# Design changes in a minibinder against acyl-CoA dehydrogenase

The target was acyl-CoA dehydrogenase from a Pseudomonadota bacterium, possibly a single domain of it.

Target sequence: MGSTAGKNWTEEDEKLLLETIDKWVENEVKPIAREYDQEDKYPHELVESMKDLGLFGATISPEYGGMGLPASVYAKVIIKVASVWMAPSGIFNSHLIMASAIERCGTDEQKTNWLPKMASGEFRGGIALTEPNAGTDLQAILTRADRNEQGYLLNGTKMWITNSMYGNCLLVLAKTDLKAKPAHKGMSAFLCQKNEGYEVSKKLKNWAIDPLTVVNSLWLINRYHPMHCLVVKREGVCSRC

Starting binder sequence: SDELSAEDRQFLLQIYISFLAMLYAARRQRRDDDDDDDRRRRKLRAIVRSYHAILTFFYNLLRDNDD

Predicted complex (target, then binder):
């Protein structure tokens, strides 16, 4: 069985994908969208069909088991789904932004360990930036990552985080150096799988377009292996991987 | 220098386009008989807040300075 070389997306490939998405939207998304949106229900059955459709790997390169969609094609997929119901789009888009960060910024080991599982939907995640007291001003975040002999200990509270309740991983922004100037030079992004230090304390009411769950928890993550640290592209920033 | 590589610009553009696609779809999401403008506006604000934070983070991370 021969390997498939990387493929450029043709107009025919795009047409077939978009027709498949249209059928899925009509048959599976539309019938539940109104009820689930009004009741803030998480669409577990759609998550399973999204895995089968390859949506969790839509923009992940084929090298890691993704479809490698160009941004233009991916945008059309988002629009078709989100025009009917935002939540499924939020679930795979937040996940794919995390995957894109790993693909652009991760080490070869991080990419090999994470991206295939994300492409299949075995890992489903998102990006944990926002805090109760730091919405758009990330310089004000309070989440800390303190180095110890076993890795990093993260402590803090994140808010408005897609896939926080029913997903299994997050890319978490934390400060490693409170005195850094500018502040973002003292920050790192950490690849975190859920563990015993992870708590979800509250669901936000009316969060239907993006079934985000508030994680108002003390993340007492006592043992993160250094390979969870995303490689920061800028030289001179203290970041452990 | 403040210049982003072509690869960095492409990365940010992909995120930005996905953000615009979500906003476009959200603005078009209208229903004839179950219109709830407060609920829709809250959803739009949540999208804007979330993706603004994401774009800001990566923009700052990829740039060498903030002068």
């Amino acid at each position: 069985m021969g390997s498939t070389a990387g493929k450029n997306w043709t107009e025919e490939d795009e047409k077939l994908l978009l027709e498949t998405i249209d059928k899925w939207v009509e048959n599976e998304v539309k019938p539940i969208a109104r009820e689930y949106d009004q009741e803030d229900k998480y669409p577990h059955e759609l998550v399973e069909s999204m895995k089968d459709l390859g949506l969790f790997g839509a923009t992940i390169s084929p090298e890691y088991g993704g479809m490698g969609l160009p941004a233009s094609v991916y945008a059309k997929v988002i629009i078709k789904v989100a025009s009917v119901w935002m939540a499924p789009s939020g679930i795979f888009n937040s996940h794919l932004i995390m995957a894109s960060a790993i693909e652009r910024c991760g080490t070869d080991e991080q990419k090999t360990n994470w991206l295939p599982k994300m492409a299949s939907g075995e890992f489903r995640g998102g990006i944990a930036l926002t805090e109760p007291n730091a919405g758009t001003d990330l310089q004000a975040i309070l989440t800390r990552a303190d180095r110890n002999e076993q890795g990093y200990l993260l402590n803090g509270t994140k808010m408005w985080i897609t896939n926080s309740m029913y997903g299994n991983c997050l890319l978490v922004l934390a400060k490693t150096d409170l005195k850094a100037k500018p502040a973002h030079k003292g920050m790192s992004a950490f690849l975190c799988q859920k563990n015993e230090g992870y708590e979800v304390s509250k669901k936000l009411k009316n969060w239907a377009i993006d079934p985000l769950t508030v994680v108002n928890s003390l993340w007492l993550i006592n043992r993160y292996h250094p390979m969870h640290c995303l490689v920061v592209k800028r030289e001179g920033v203290c970041s452990r991987c | 220098s403040d210049e982003l590589s072509a690869e960095d610009r492409q990365f940010l553009l992909q995120i930005y386009i996905s953000f615009l696609a979500m906003l476009y779809a959200a603005r078009r999401q209208r229903r004839d008989d179950d219109d709830d403008d407060d609920r829709r506006r809250r959803k739009l604000r949540a999208i804007v807040r979330s993706y603004h934070a994401i774009l800001t983070f990566f923009y700052n991370l990829l740039r060498d300075n903030d002068d």

Every structure and binding outcome here was predicted from a modeled interface, and none was measured.

## 1. A21→P and L61→F

The A21→P, L61→F form of the binder was predicted to grip the target far less tightly than its parent, the starting design, and was dropped. In helix 1, P21 kept alanine's contacts with target A75, I78 and I79, but binder Y24 lost I79. In helix 2, position 61 moved from target V232 to C105, and binder I54 lost target I97. Proline may have distorted helix 1, though this design did not isolate it.

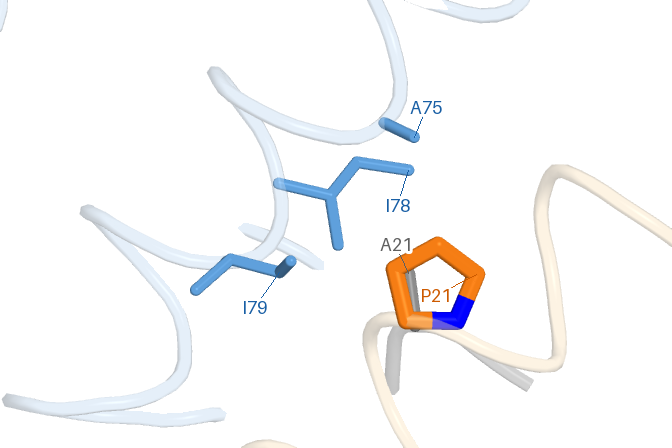
A21→P beside target A75, I78 and I79, with the old side chain gray, the new one orange and target residues blue. Here and below, any dashes link polar atoms that lie close in one sampled model; the discussion ignores those that don't recur across predictions.

## 2. A25→G and L61→F

Modeled together, A25→G and L61→F appeared to enhance binding, and this design became the parent. A25 in helix 1 had rested on target A82 and S83, which glycine only grazed, while F61 again traded target V232 for C105. Binder Q29 gained target V84, although M22 lost target S89 and I54 lost target I97. Neither change could be credited alone, but the shared F61 pointed to proline as the liability in design 1.

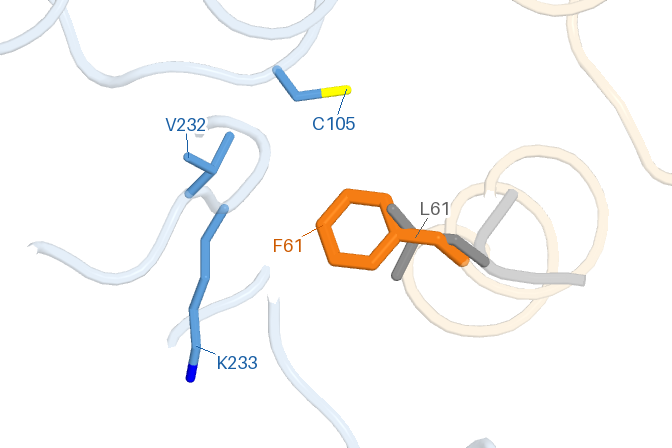
L61→F with target C105, V232 and K233.

## 3. N65→M

The N65→M variant was expected to show weaker binding than the parent and was set aside. Near the end of helix 2, asparagine had lain against target R234, whereas methionine met C105 and K233. A distant salt bridge between binder R39 and target D40 also disappeared. The new packing apparently did not repay these losses.

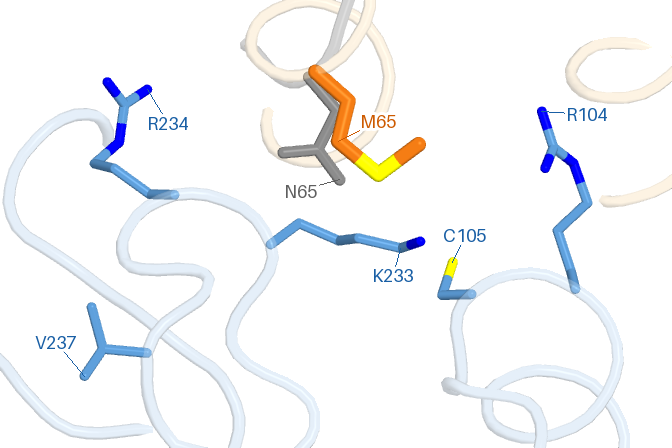
N65→M among target R104, C105, K233, R234 and V237.

## 4. F11→Q and R28→Q

The F11→Q, R28→Q variant bound about equally in the prediction, so the parent stayed. F11 in helix 1 had covered target S100, A101 and R104. Glutamine kept R104 and hydrogen-bonded to S100, including its backbone, perhaps compensating for the lost ring. Position 28 skimmed target S83 with either side chain, and contacts elsewhere were both gained and lost.

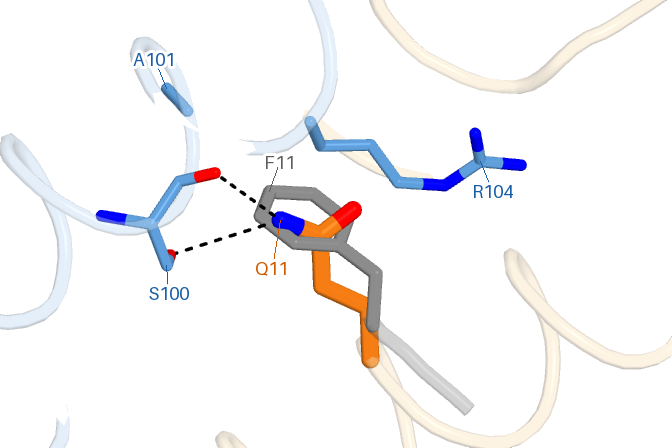
F11→Q beside target S100, A101 and R104.

## 5. D32→N

The D32→N form was computed to grip the target about as tightly as the parent and was not kept. Removing this loop residue's charge ended its packing and salt bridge with target R34, and binder F61 lost target C105. Binder D35 formed a bridge to R34 instead, suggesting that neighboring acids could cover for one another.

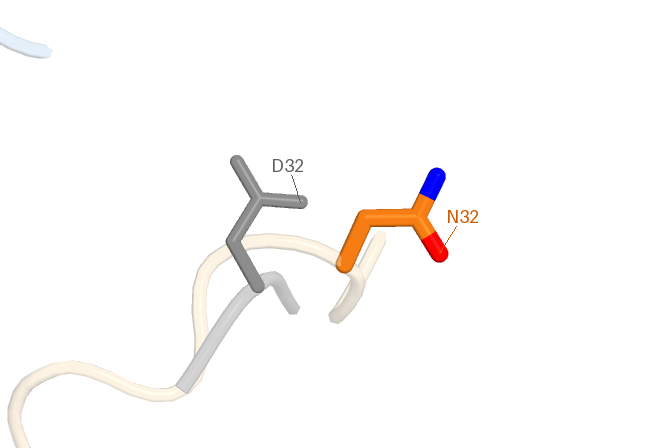
D32→N, with the old binder laid onto the new pose and no target residue near enough to draw.

## 6. F58→E

The change modeled here was F58→E, and it appeared to impair binding severely. The ring in helix 2 had sat against target A101 and I127, which glutamate scarcely reached, and binder D64 lost target K185. The likely cost was giving up hydrophobic packing while placing a charge on a nonpolar patch. The parent kept F58.

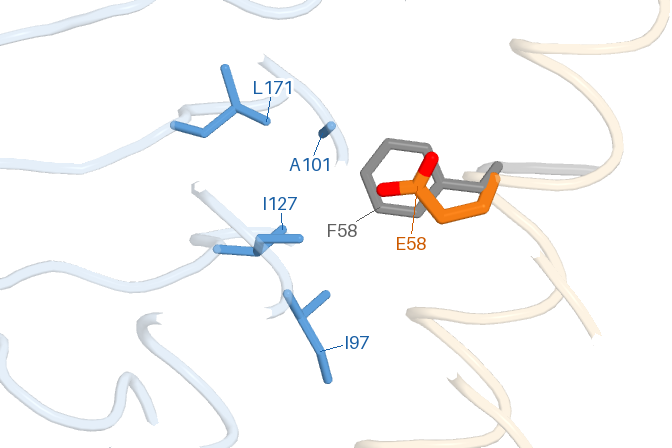
F58→E with target I97, A101, I127 and L171.

## 7. Y51→R and D66→A

The Y51→R, D66→A variant was expected to bind on par with the parent and was not carried forward. Y51 had hydrogen-bonded to target N93 and leaned on I97, while D66 had paired with target R234. Neither replacement held a lasting contact. New packing of binder F19 and I54 on target I97, and of binder K43 on target M86, may have offset the losses.

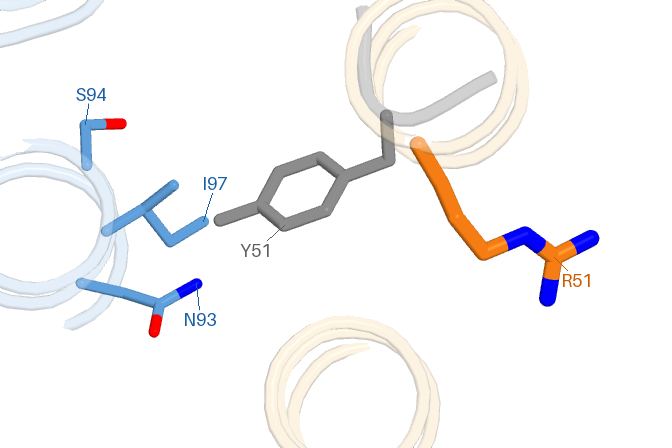
Y51→R near target N93, S94 and I97.

## 8. D32→Q and D67→E

The D32→Q, D67→E variant probably bound about equally, as modeled, and the parent was retained. A neutral amide at position 32 again gave up target R34. At the binder's C terminus, the longer glutamate made a salt bridge to target K185 where aspartate had no stable partner. The two effects may have canceled, or both may have been small.

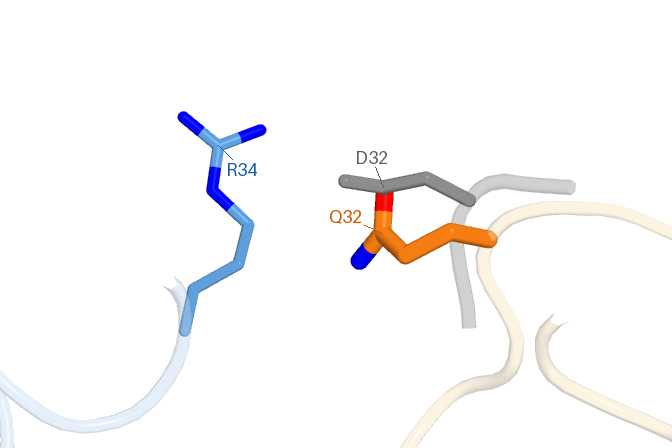
D32→Q beside target R34.

## 9. M22→L

The M22→L form was predicted to hold the target about as tightly as the parent, which stayed in place. Methionine in helix 1 had spanned target I78, M86 and N93, while the shorter, branched leucine kept only I78. Binder S18 gained target Y74 and binder K43 picked up target M86, possibly making up the difference.

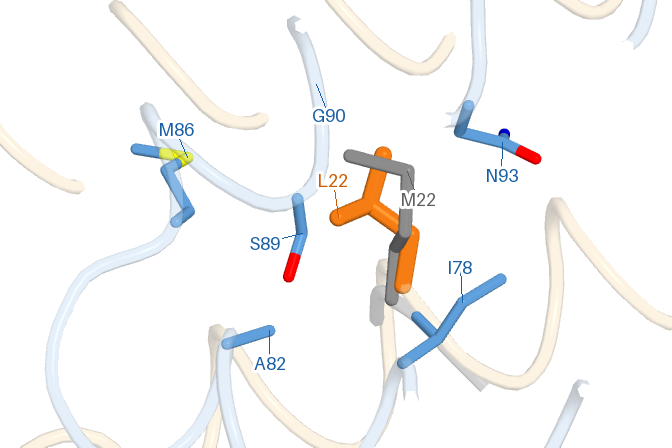
M22→L among target I78, A82, M86, S89, G90 and N93.

## 10. R40→I

When R40→I was modeled, it appeared to enhance binding, and it joined G25 and F61 in the new parent. Arginine in helix 2 had no persistent partner, and isoleucine only brushed target M86. A hydrogen bond to the backbone of target D37 passed from binder R39 to K43, and R39 lost its bridge to target D40. A nonpolar neighbor may have suited M86, but the contacts did not clearly explain the gain.

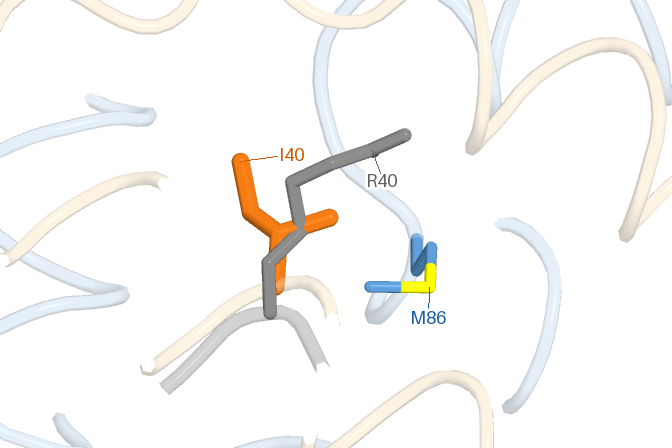
R40→I beside target M86.

## 11. Q29→N and N60→Y

The Q29→N, N60→Y variant was expected to bind more weakly than the parent and was dropped. Loop residue Q29 had stretched across target S83, V84, W85 and M86. The shorter asparagine hydrogen-bonded to the V84 backbone but lost W85 and M86, and binder D32 and D36 lost their bridges to target R34. Position 60 kept target H184, making the loop change the likelier, though unproven, cause.

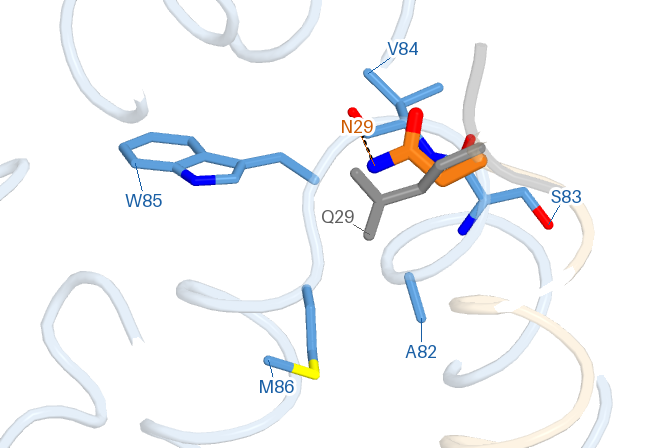
Q29→N along target A82, S83, V84, W85 and M86.

## 12. T56→E

The T56→E variant bound about as well as the parent in the computation and was not adopted. Threonine in helix 2 had made no consistent contact, and glutamate merely grazed target T136, while binder K43 gained target D210. Position 56 seemed peripheral enough to accept a charge.

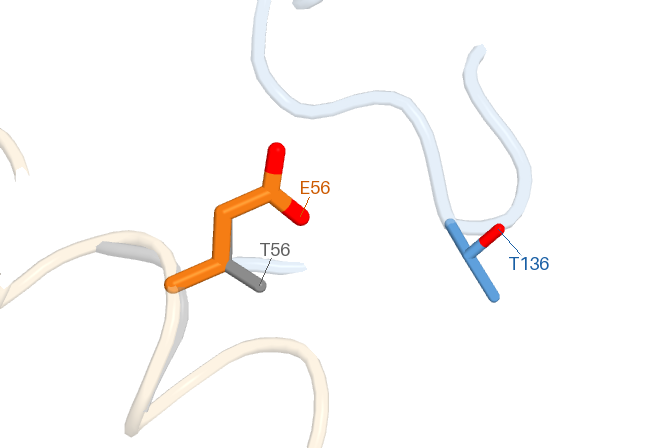
T56→E near target T136.

## 13. A21→G

The A21→G form was predicted to grip the target less tightly, so alanine stayed. Its methyl group had nestled against target A75, I78 and I79, whereas glycine hardly reached the isoleucines. Binder K43 also lost its hydrogen bond to target D37 and its bridge to D40. Together with the proline design, this suggested a need for a small side chain that also supports the helix.

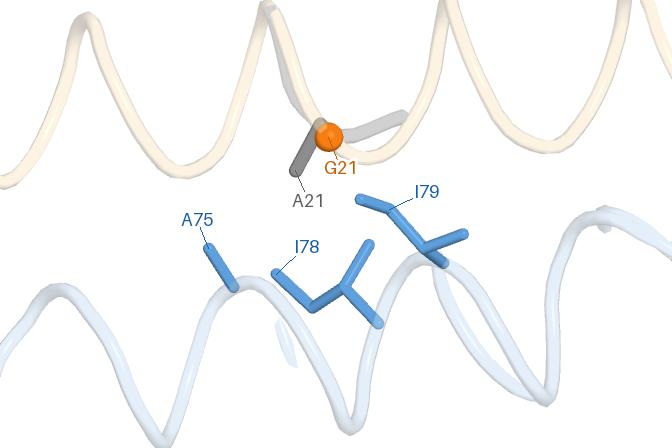
A21→G beside target A75, I78 and I79.

## 14. R39→M

This design modeled R39→M, which appeared to impair binding and was discarded. Early in helix 2, arginine had lain against target D37 and Q38 and formed a salt bridge with D37. Methionine found no steady partner, binder K43 lost links to target D37 and D40, and binder D33 lost target R34. The positive charge probably helped organize this polar network.

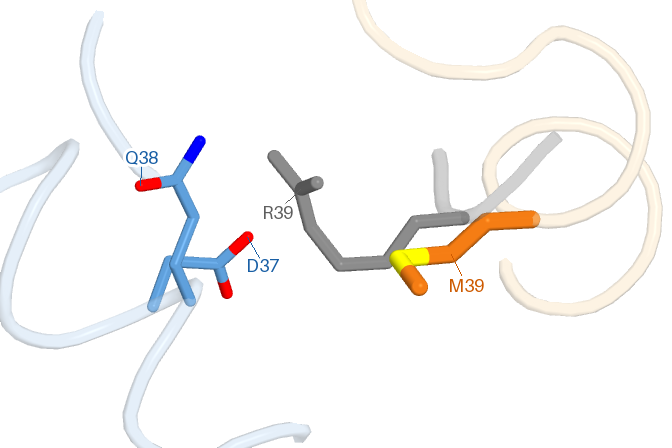
R39→M with target D37 and Q38.

## 15. Q29→Y and N60→V

The Q29→Y, N60→V variant was expected to show weaker binding, and the parent stood. Tyrosine lost glutamine's whole hold on target S83 through M86, while V60 still met target H184. Binder R39 and K43 also lost contacts around target D37, Q38 and D40. As in design 11, glutamine seemed the better fit at position 29, although position 60 changed both times.

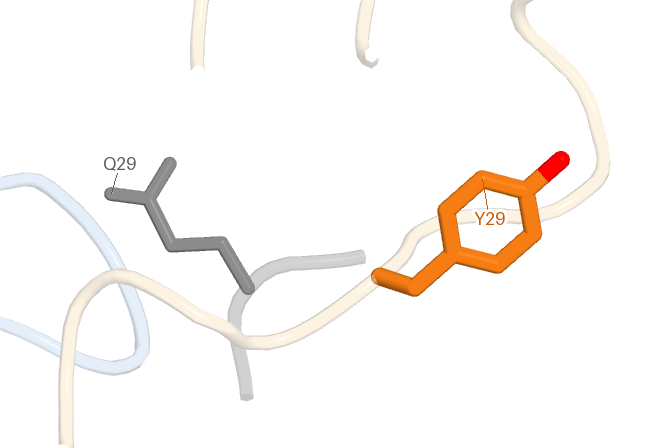
Q29→Y, with the old binder laid onto the new pose and no target residue near enough to draw.

## 16. L44→F

The L44→F variant bound worse in the prediction and was not kept. Leucine in helix 2 had pressed against target M86, but phenylalanine left it and only skimmed A208. Binder R39 and K43 lost the same contacts as in design 15, though N65 gained target K233. The bulkier ring may not have fitted beside M86.

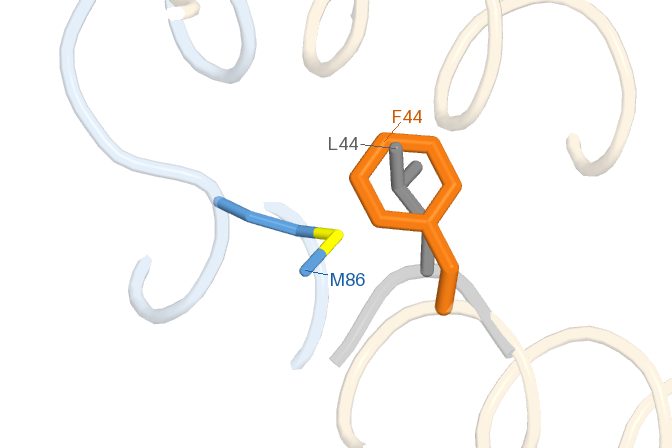
L44→F beside target M86.

## The final design and what the target favors

The best was design 10, which carried A25→G, R40→I and L61→F. It was predicted to bind better than the start, with a confidently modeled interface.

Final sequence: SDELSAEDRQFLLQIYISFLAMLYGARRQRRDDDDDDDRIRRKLRAIVRSYHAILTFFYNFLRDNDD

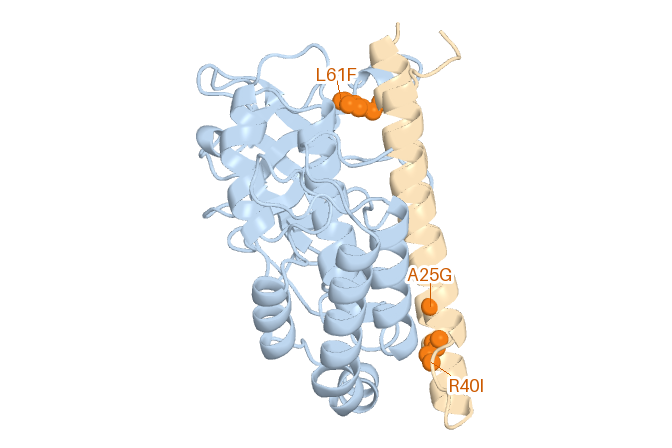
The final complex, with the target pale blue, the binder pale orange and side chains that differ from the start as orange spheres.

The predictions favored two helices presenting well-fitted nonpolar side chains. Single changes supported alanine at binder position 21 against target A75, I78 and I79, leucine at 44 against target M86, and phenylalanine at 58 against target A101 and I127. Binder I15, Y24, I47, I54 and F57 added packing but were never varied. Isoleucine was preferred to arginine at 40, and G25 and F61 were favored as a pair.

Among polar residues, the predictions favored positive charge at binder position 39, alongside K43, facing the acidic patch of target D37 and D40. Glutamine seemed to suit position 29, along target S83 through M86. Several binder acids faced target R34, though D32 itself was dispensable. Positions 22 and 56 tolerated the changes tried, as did 11 and 51 within paired changes.

The predictions argued against glycine and probably proline at 21, an acid at 58, a bulky ring at 44, loss of the charge at 39 and, less certainly, a shorter or aromatic side chain at 29.